The target is a Bola-like protein from Scenedesmaceae: MLRACSRSVANGSLRSALQRCYSAAVQAETEAEKNIAAKIQAGLNAQSISVADTSGGCGAMYSIQVVSEEFKGMSIVKQHQLVTKLLKEQIAEWHGFQLVTKAP

The starting binder is a nanobody, numbered sequentially along its chain: QVQLQESGGGLVQAGGSLRLSCAASGSTDSIFSMGWYRQAPGKQREFVAISSGKGTKYAGSVKGRFTISRDNAKNTVYLQMNSLEPEDTAVYYCNVNKDFQWYWGQGTQVTVSA

Modelled complex:
């Protein structure tokens, strides 16, 4: 029994609908968090992105988790560099952040 | 790789003051920021204050009452807590940000009695 993924079936497009359902899962609530997630998603093929302001809405501290197949075969340092390059301007405004990168 | 040693918690009456300290040791080169979070019973850990090269930031609930300061030579961060209220009762955790990771202390209990 397929739930949300099978609801978007049209003639000849089931495979595309299923792939859309398995694309990036984004956990972000505030507009600032969503903007950060969008920048990651625009520059990286991510399967999962989580962004949380951990400073009570001050925008000072963030916790970020990214799962991407692009990280396969990369050192942790390279994985972090890929993400921090995408967020260079945002990180310059932050007082700190945690970044977790994983391959699926 | 970073060890944190907290001190200064205790029991204090409302309106009183406490000073928390947290010394970082181990691989302390290139610490990005040092700060404080707290967790009251039954609540999630919440931000209190942070000190970085960009200055300081405070949670709205403590602004004007708490002051964070940092001694970079000792890799030590302090939290001066004045005008304490019962709502400030929590376990206070030192936080260090280094190499995109967070390091946490064991926590120190602060209890503010009415």
């Amino acid at each position: 029994m397929l739930r949300a993924c099978s609801r978007s079936v049209a003639n000849g497009s089931l495979r595309s609908a299923l792939q859309r359902c398995y694309s990036a899962a984004v956990q972000a609530e505030t507009e600032a968090e969503k903007n950060i997630a969008a920048k990651i998603q625009a520059g990286l093929n991510a399967q999962s992105i989580s962004v949380a302001d951990t400073s009570g809405g001050c925008g000072a501290m963030y916790s970020i988790q990214v799962v991407s197949e692009e990280f396969k075969g990369m050192s942790i340092v390279k994985q972090h560099q890929l993400v921090t390059k995408l967020l260079k301007e945002q990180i310059a405004e932050w007082h700190g952040f945690q970044l977790v990168t994983k391959a699926p | 790789q970073v060890q944190l040693q907290e001190s200064g918690g205790g029991l204090v009456q409302a309106g009183g003051s406490l000073r928390l300290s947290c010394a970082a040791s181990g691989s302390t080169d290139s610490i990005f920021s040092m700060g404080w979070y707290r967790q009251a019973p039954g609540k999630q850990r919440e931000f209190v204050a942070i000190s970085s090269g960009k200055g300081t930031k405070y949670a709205g609930s403590v602004k004007g009452r708490f002051t964070i300061s940092r001694d970079n030579a000792k890799n030590t961060v302090y939290l001066q807590m004045n005008s304490l209220e019962p709502e400030d009762t929590a376990v206070y955790y030192c936080n260090v940000n280094k190499d995109f990771q967070w390091y946490w202390g064991q926590g120190t209990q602060v209890t503010v009695s009415a």

All structures and binding effects described here are computed predictions, and none has been measured.

What happens when the binder takes Ile50Pro and Lys54Gln, both in CDR2? The pair scores far below the starting design, which remains the current lead. Ile50 originally rests against the target's Met61 and His95, and Lys54 against Ala92, Glu93 and Trp94, but the variant cannot be placed reliably. Proline may distort the backbone while removing a hydrophobic contact, although its effect cannot be separated from the glutamine's.

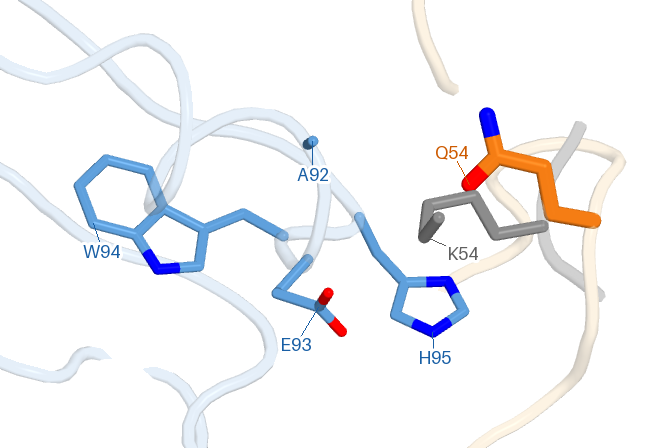
Lys54Gln, overlaid on the earlier pose, with the old side chain gray, the new one orange, and target residues Ala92, Glu93, Trp94 and His95 blue. Here and below, any dashes link polar atoms that lie close in one sampled model; the description keeps to bonds found in a majority of the models.

How does the binder fare with Ser33Asn in CDR1 and Asn97Arg in CDR3? This step is strongly disfavored by the calculation. In the current lead, Ser33 hydrogen-bonds to the backbone of target His95, while Asn97 lies against target Gly96 and bonds to the backbone of target Phe97. The variant has no dependable pose, perhaps because larger side chains do not fit so close to the target's main chain.

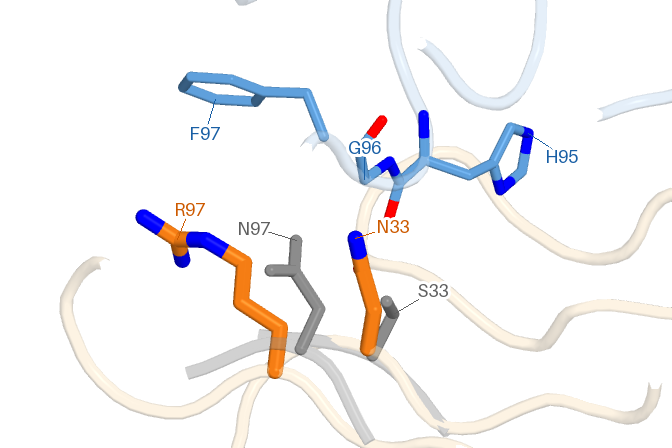
Ser33Asn and Asn97Arg, overlaid on the earlier pose, beside target His95, Gly96 and Phe97.

What if the same positions take Ser33Lys and Asn97Ser? These mutations are predicted to destabilize the complex greatly, and no convincing binding mode emerges. Lysine may be too long to replace serine at the target's His95 backbone, and serine too short to replace asparagine at its Phe97 backbone. Either could account for the loss.

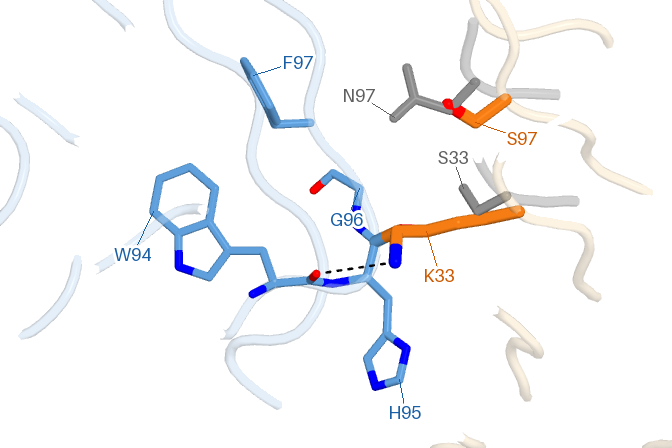
Ser33Lys and Asn97Ser with target Trp94, His95, Gly96 and Phe97.

What is the effect of Asp29Phe in CDR1 together with Phe100Tyr in CDR3? The pair is favored by the calculation and becomes the current lead. Binder residue 29 makes no lasting contact with the target before or after. Tyr100 does what phenylalanine did, lying against target His80, Thr84 and Phe97 and forming a main-chain hydrogen bond with Leu99. Keeping the aromatic ring plausibly preserves that fit, but the unchanged contacts do not explain the gain or show which mutation supplies it.

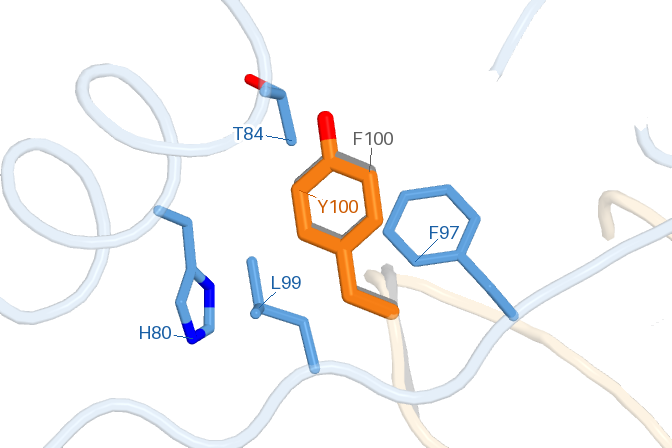
Phe100Tyr among target His80, Thr84, Phe97 and Leu99.

With both mutations carried forward, what does Ser33Asp do alone? It scores far below the current lead. Serine's hydroxyl bonds to the backbone of target His95, whereas the aspartate variant finds no reliable pose. Aspartate normally cannot donate a side-chain hydrogen bond, and its charge may be costly to bury beside backbone carbonyls.

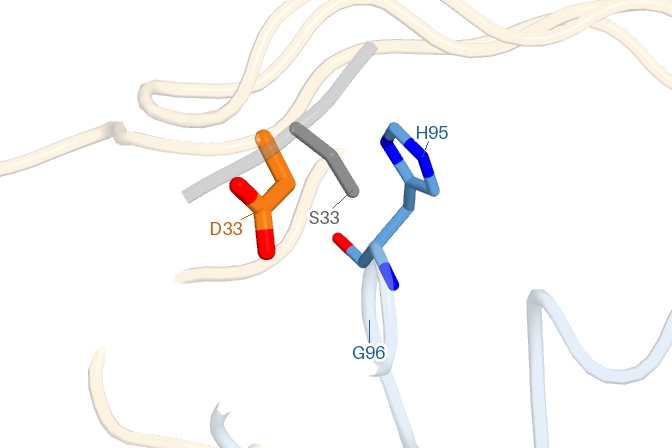
Ser33Asp next to target His95 and Gly96.

How do the CDR3 mutations Tyr100Leu and Trp102Phe affect the complex? Together they are predicted to destabilize it severely. In the current lead, Tyr100 meets target His80, Thr84 and Phe97, and Trp102 spreads across Thr54, Met61, Tyr62, Ser63, Phe97 and Gln98. The variant loses one aromatic ring system and shrinks the other, and its position on the target is uncertain. This step alone cannot say which change matters.

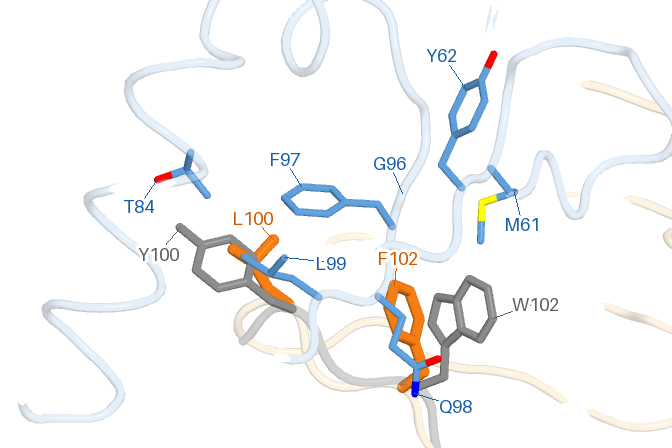
Tyr100Leu and Trp102Phe, overlaid on the earlier pose, with target residues including Met61, Thr84, Phe97 and Leu99.

And what does Trp102Phe do by itself? It scores far above the current lead and takes its place. Phe102 keeps the contacts with target Met61, Phe97 and Gln98 and gives up those with Thr54, Tyr62 and Ser63. The smaller ring may sit more comfortably against the methionine and phenylalanine, so touching more of the target need not mean fitting it better. The previous step's loss now points to Tyr100Leu, alone or through its combination with Phe102.

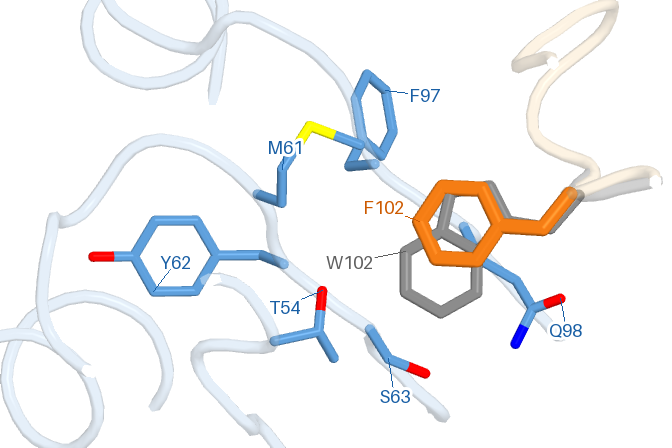
Trp102Phe with target Thr54, Met61, Tyr62, Ser63, Phe97 and Gln98.

What comes of adding Lys57Arg in CDR2 and Tyr100His in CDR3? The variant scores about level with the current lead, so neither is kept. Lys57 touches target Cys58, Ala60 and His95; arginine stays against the latter two and hydrogen-bonds to the Cys58 backbone. His100 retains the contacts with target His80 and Phe97 and the main-chain bond to Leu99, gaining a hydrogen bond to His80 but losing touch with Thr84. The new bonds may merely offset lost packing and the cost of taking polar groups out of water.

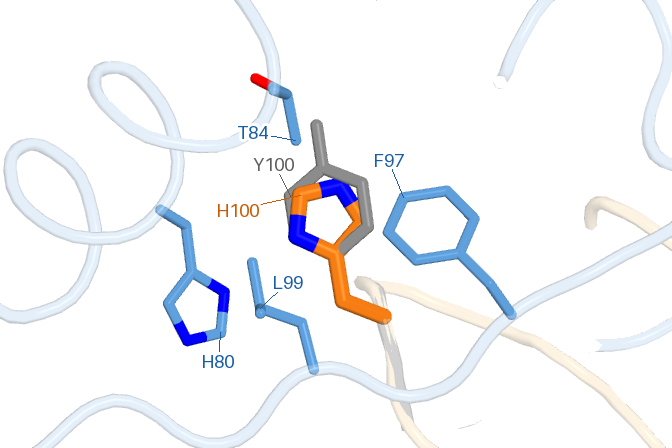
Tyr100His beside target His80, Thr84, Phe97 and Leu99.

How does the calculation treat Asn95Trp with Phe102Arg, both in CDR3? It strongly disfavors them. Binder Asn95 only grazes target Met61, while Phe102 sits against Met61, Phe97 and Gln98, and the variant yields no trustworthy arrangement. Tryptophan may crowd the site, and arginine brings a charge to a largely nonpolar patch, but the two effects are not separated.

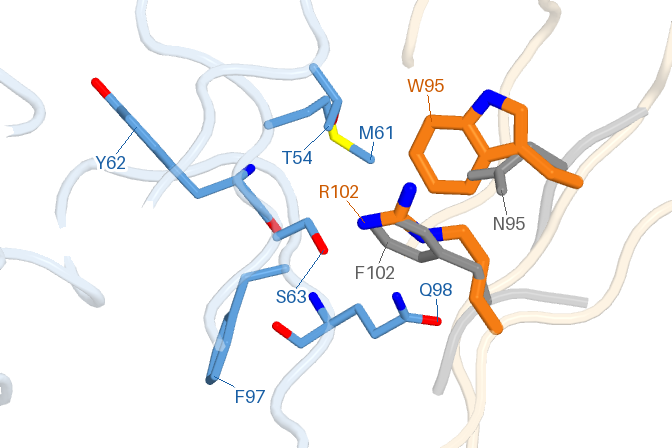
Asn95Trp and Phe102Arg, overlaid on the earlier pose, with target residues including Met61, Phe97 and Gln98.

What follows from Asn97Gln, which lengthens a CDR3 side chain by one methylene? The variant scores far below the current lead. Gln97 still bonds to the backbone of target Phe97, but now leans on that residue instead of Gly96. Elsewhere, binder Lys54 gains a hydrogen bond to the backbone of target Ala92. These contacts do not readily explain so large a drop, though asparagine's close fit over the glycine may matter.

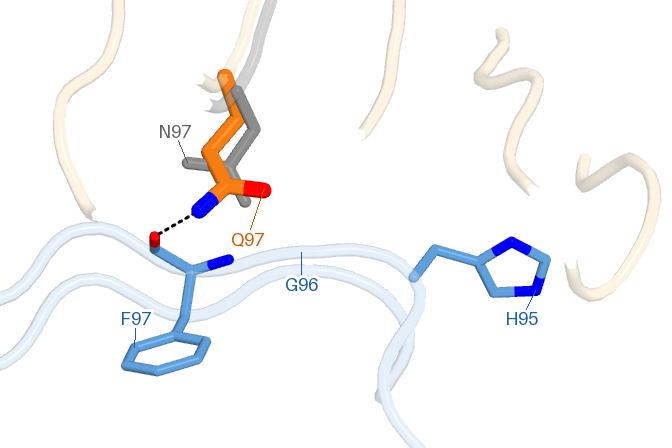
Asn97Gln against target His95, Gly96 and Phe97.

Where does Ser52Ile in CDR2, combined with Asn97Asp, leave the binder? The step is heavily disfavored by the calculation, and no clear pose remains. Ser52 normally touches and hydrogen-bonds to target His95, and isoleucine replaces its hydroxyl with branched bulk. Aspartate keeps asparagine's shape but lacks the amide donor that may serve the target's Phe97 backbone. Both are plausible causes.

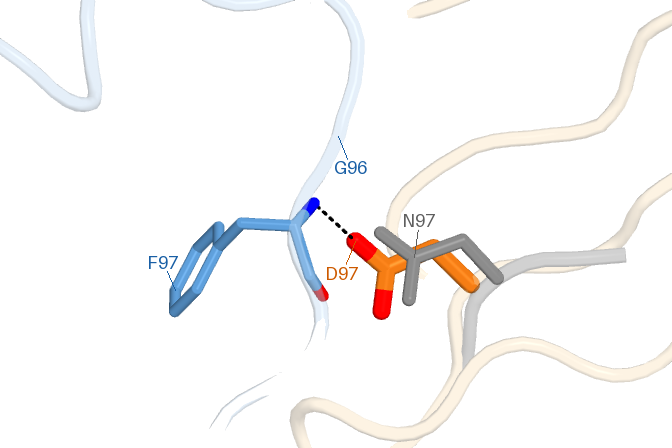
Asn97Asp near target Gly96 and Phe97.

What about Asn97Glu paired with Phe102Pro? A large destabilization of the complex is predicted, with the binder's placement left unresolved. Glutamate adds length and charge where Asn97 meets target Gly96 and Phe97. Proline removes the aromatic ring that covers target Met61, Phe97 and Gln98, and it could also bend CDR3.

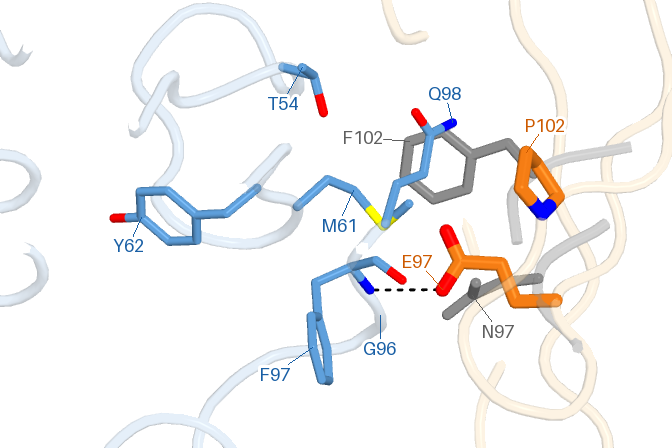
Asn97Glu and Phe102Pro with target residues including Met61, Gly96, Phe97 and Gln98.

How does Asn97Leu, similar in size but nonpolar, compare with the current lead? It scores far below it. Leu97 lies against target Gly96 and Phe97 but cannot make asparagine's hydrogen bond, and binder Ser33 also loses its bond to the target's His95 backbone. Tyr100 gains packing against target Leu99, and Phe102 a backbone hydrogen bond to Gln98, evidently without compensating. Taken with the glutamine result, this suggests that position 97 needs both the polar group and the length of asparagine.

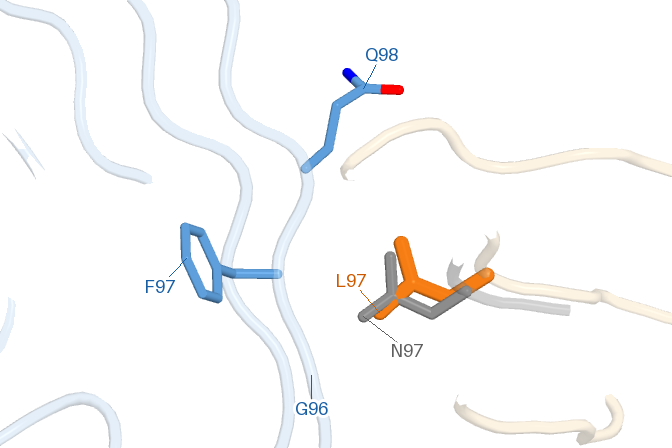
Asn97Leu alongside target Gly96, Phe97 and Gln98.

What do Asn95Lys and Phe102Ile do in CDR3? They are sharply disfavored by the calculation, which settles on no reliable complex. Lysine puts a long, charged chain where Asn95 just brushes target Met61. Isoleucine stays hydrophobic but lacks the flat face that Phe102 offers to target Met61, Phe97 and Gln98. Neither mutation is tested alone, so the cause stays open.

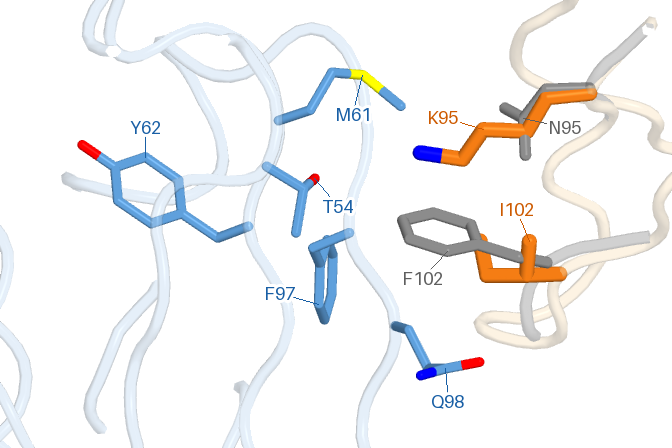
Asn95Lys and Phe102Ile, overlaid on the earlier pose, with target Thr54, Met61, Tyr62, Phe97 and Gln98.

How does the complex respond to Thr56Phe in CDR2? Its predicted stability is essentially unchanged, and the current lead stays. Threonine and phenylalanine alike make only glancing contact with target His95, so the added ring probably finds little surface to bury.

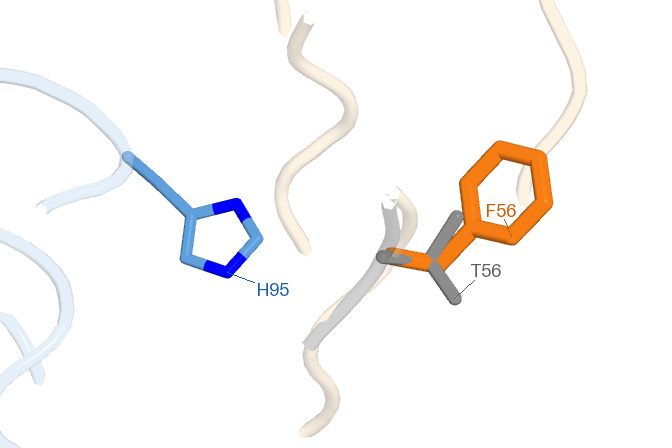
Thr56Phe near target His95.

What is the result of Ser33Arg in CDR1? It is predicted to destabilize the complex greatly. Serine's bond to the backbone of target His95 gives way to a binder with no well-defined pose. Since negative aspartate and positive arginine each fare badly alone, the position seems to need a small, neutral side chain.

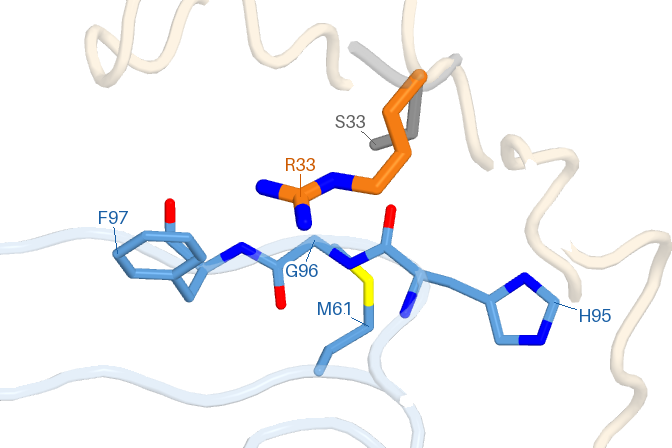
Ser33Arg, overlaid on the earlier pose, with target Met61, His95, Gly96 and Phe97.

The best design overall carries Asp29Phe, Phe100Tyr and Trp102Phe, scores far above the start, and has a confidently predicted interface. Its sequence is: QVQLQESGGGLVQAGGSLRLSCAASGSTFSIFSMGWYRQAPGKQREFVAISSGKGTKYAGSVKGRFTISRDNAKNTVYLQMNSLEPEDTAVYYCNVNKDYQFYWGQGTQVTVSA

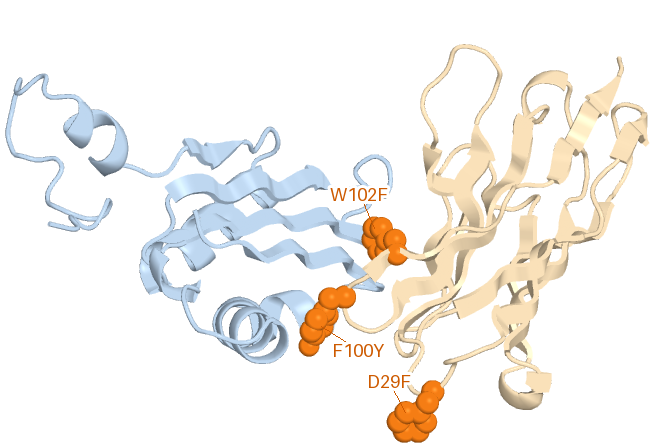
The whole final complex, with the target pale blue, the binder pale orange, and the side chains from Asp29Phe, Phe100Tyr and Trp102Phe as orange spheres.

The predictions favor a binder that follows the target's His95 to Leu99 stretch with short polar side chains and flanks them with aromatic rings. Binder Ser33 and Asn97 bond to the target backbone, and every replacement tried at either position scores far lower, whether alone or in a pair. Ser52 bonds to target His95, which binder Phe32, Ile50 and Lys57 also touch. Lys54 rests on target Ala92 and Glu93, while the framework residues Tyr37 and Phe47, never varied, meet Thr54 and Ser55.

At binder position 100, the predictions favor an aromatic ring against target His80 and Phe97: tyrosine is carried forward, histidine appears tolerated alongside Arg57, and leucine is probably harmful. At position 102, phenylalanine in place of tryptophan, against target Met61, Phe97 and Gln98, gives the one predicted gain traced to a single mutation.

The calculations argue against charge or bulk at position 33 and against a longer or nonpolar side chain at 97. Proline at 50 or 102, arginine or isoleucine at 102, isoleucine at 52 and large residues at 95 also look unpromising, though they are tried only in pairs. An extra hydrogen bond or a wider contact surface does not by itself ensure better predicted binding.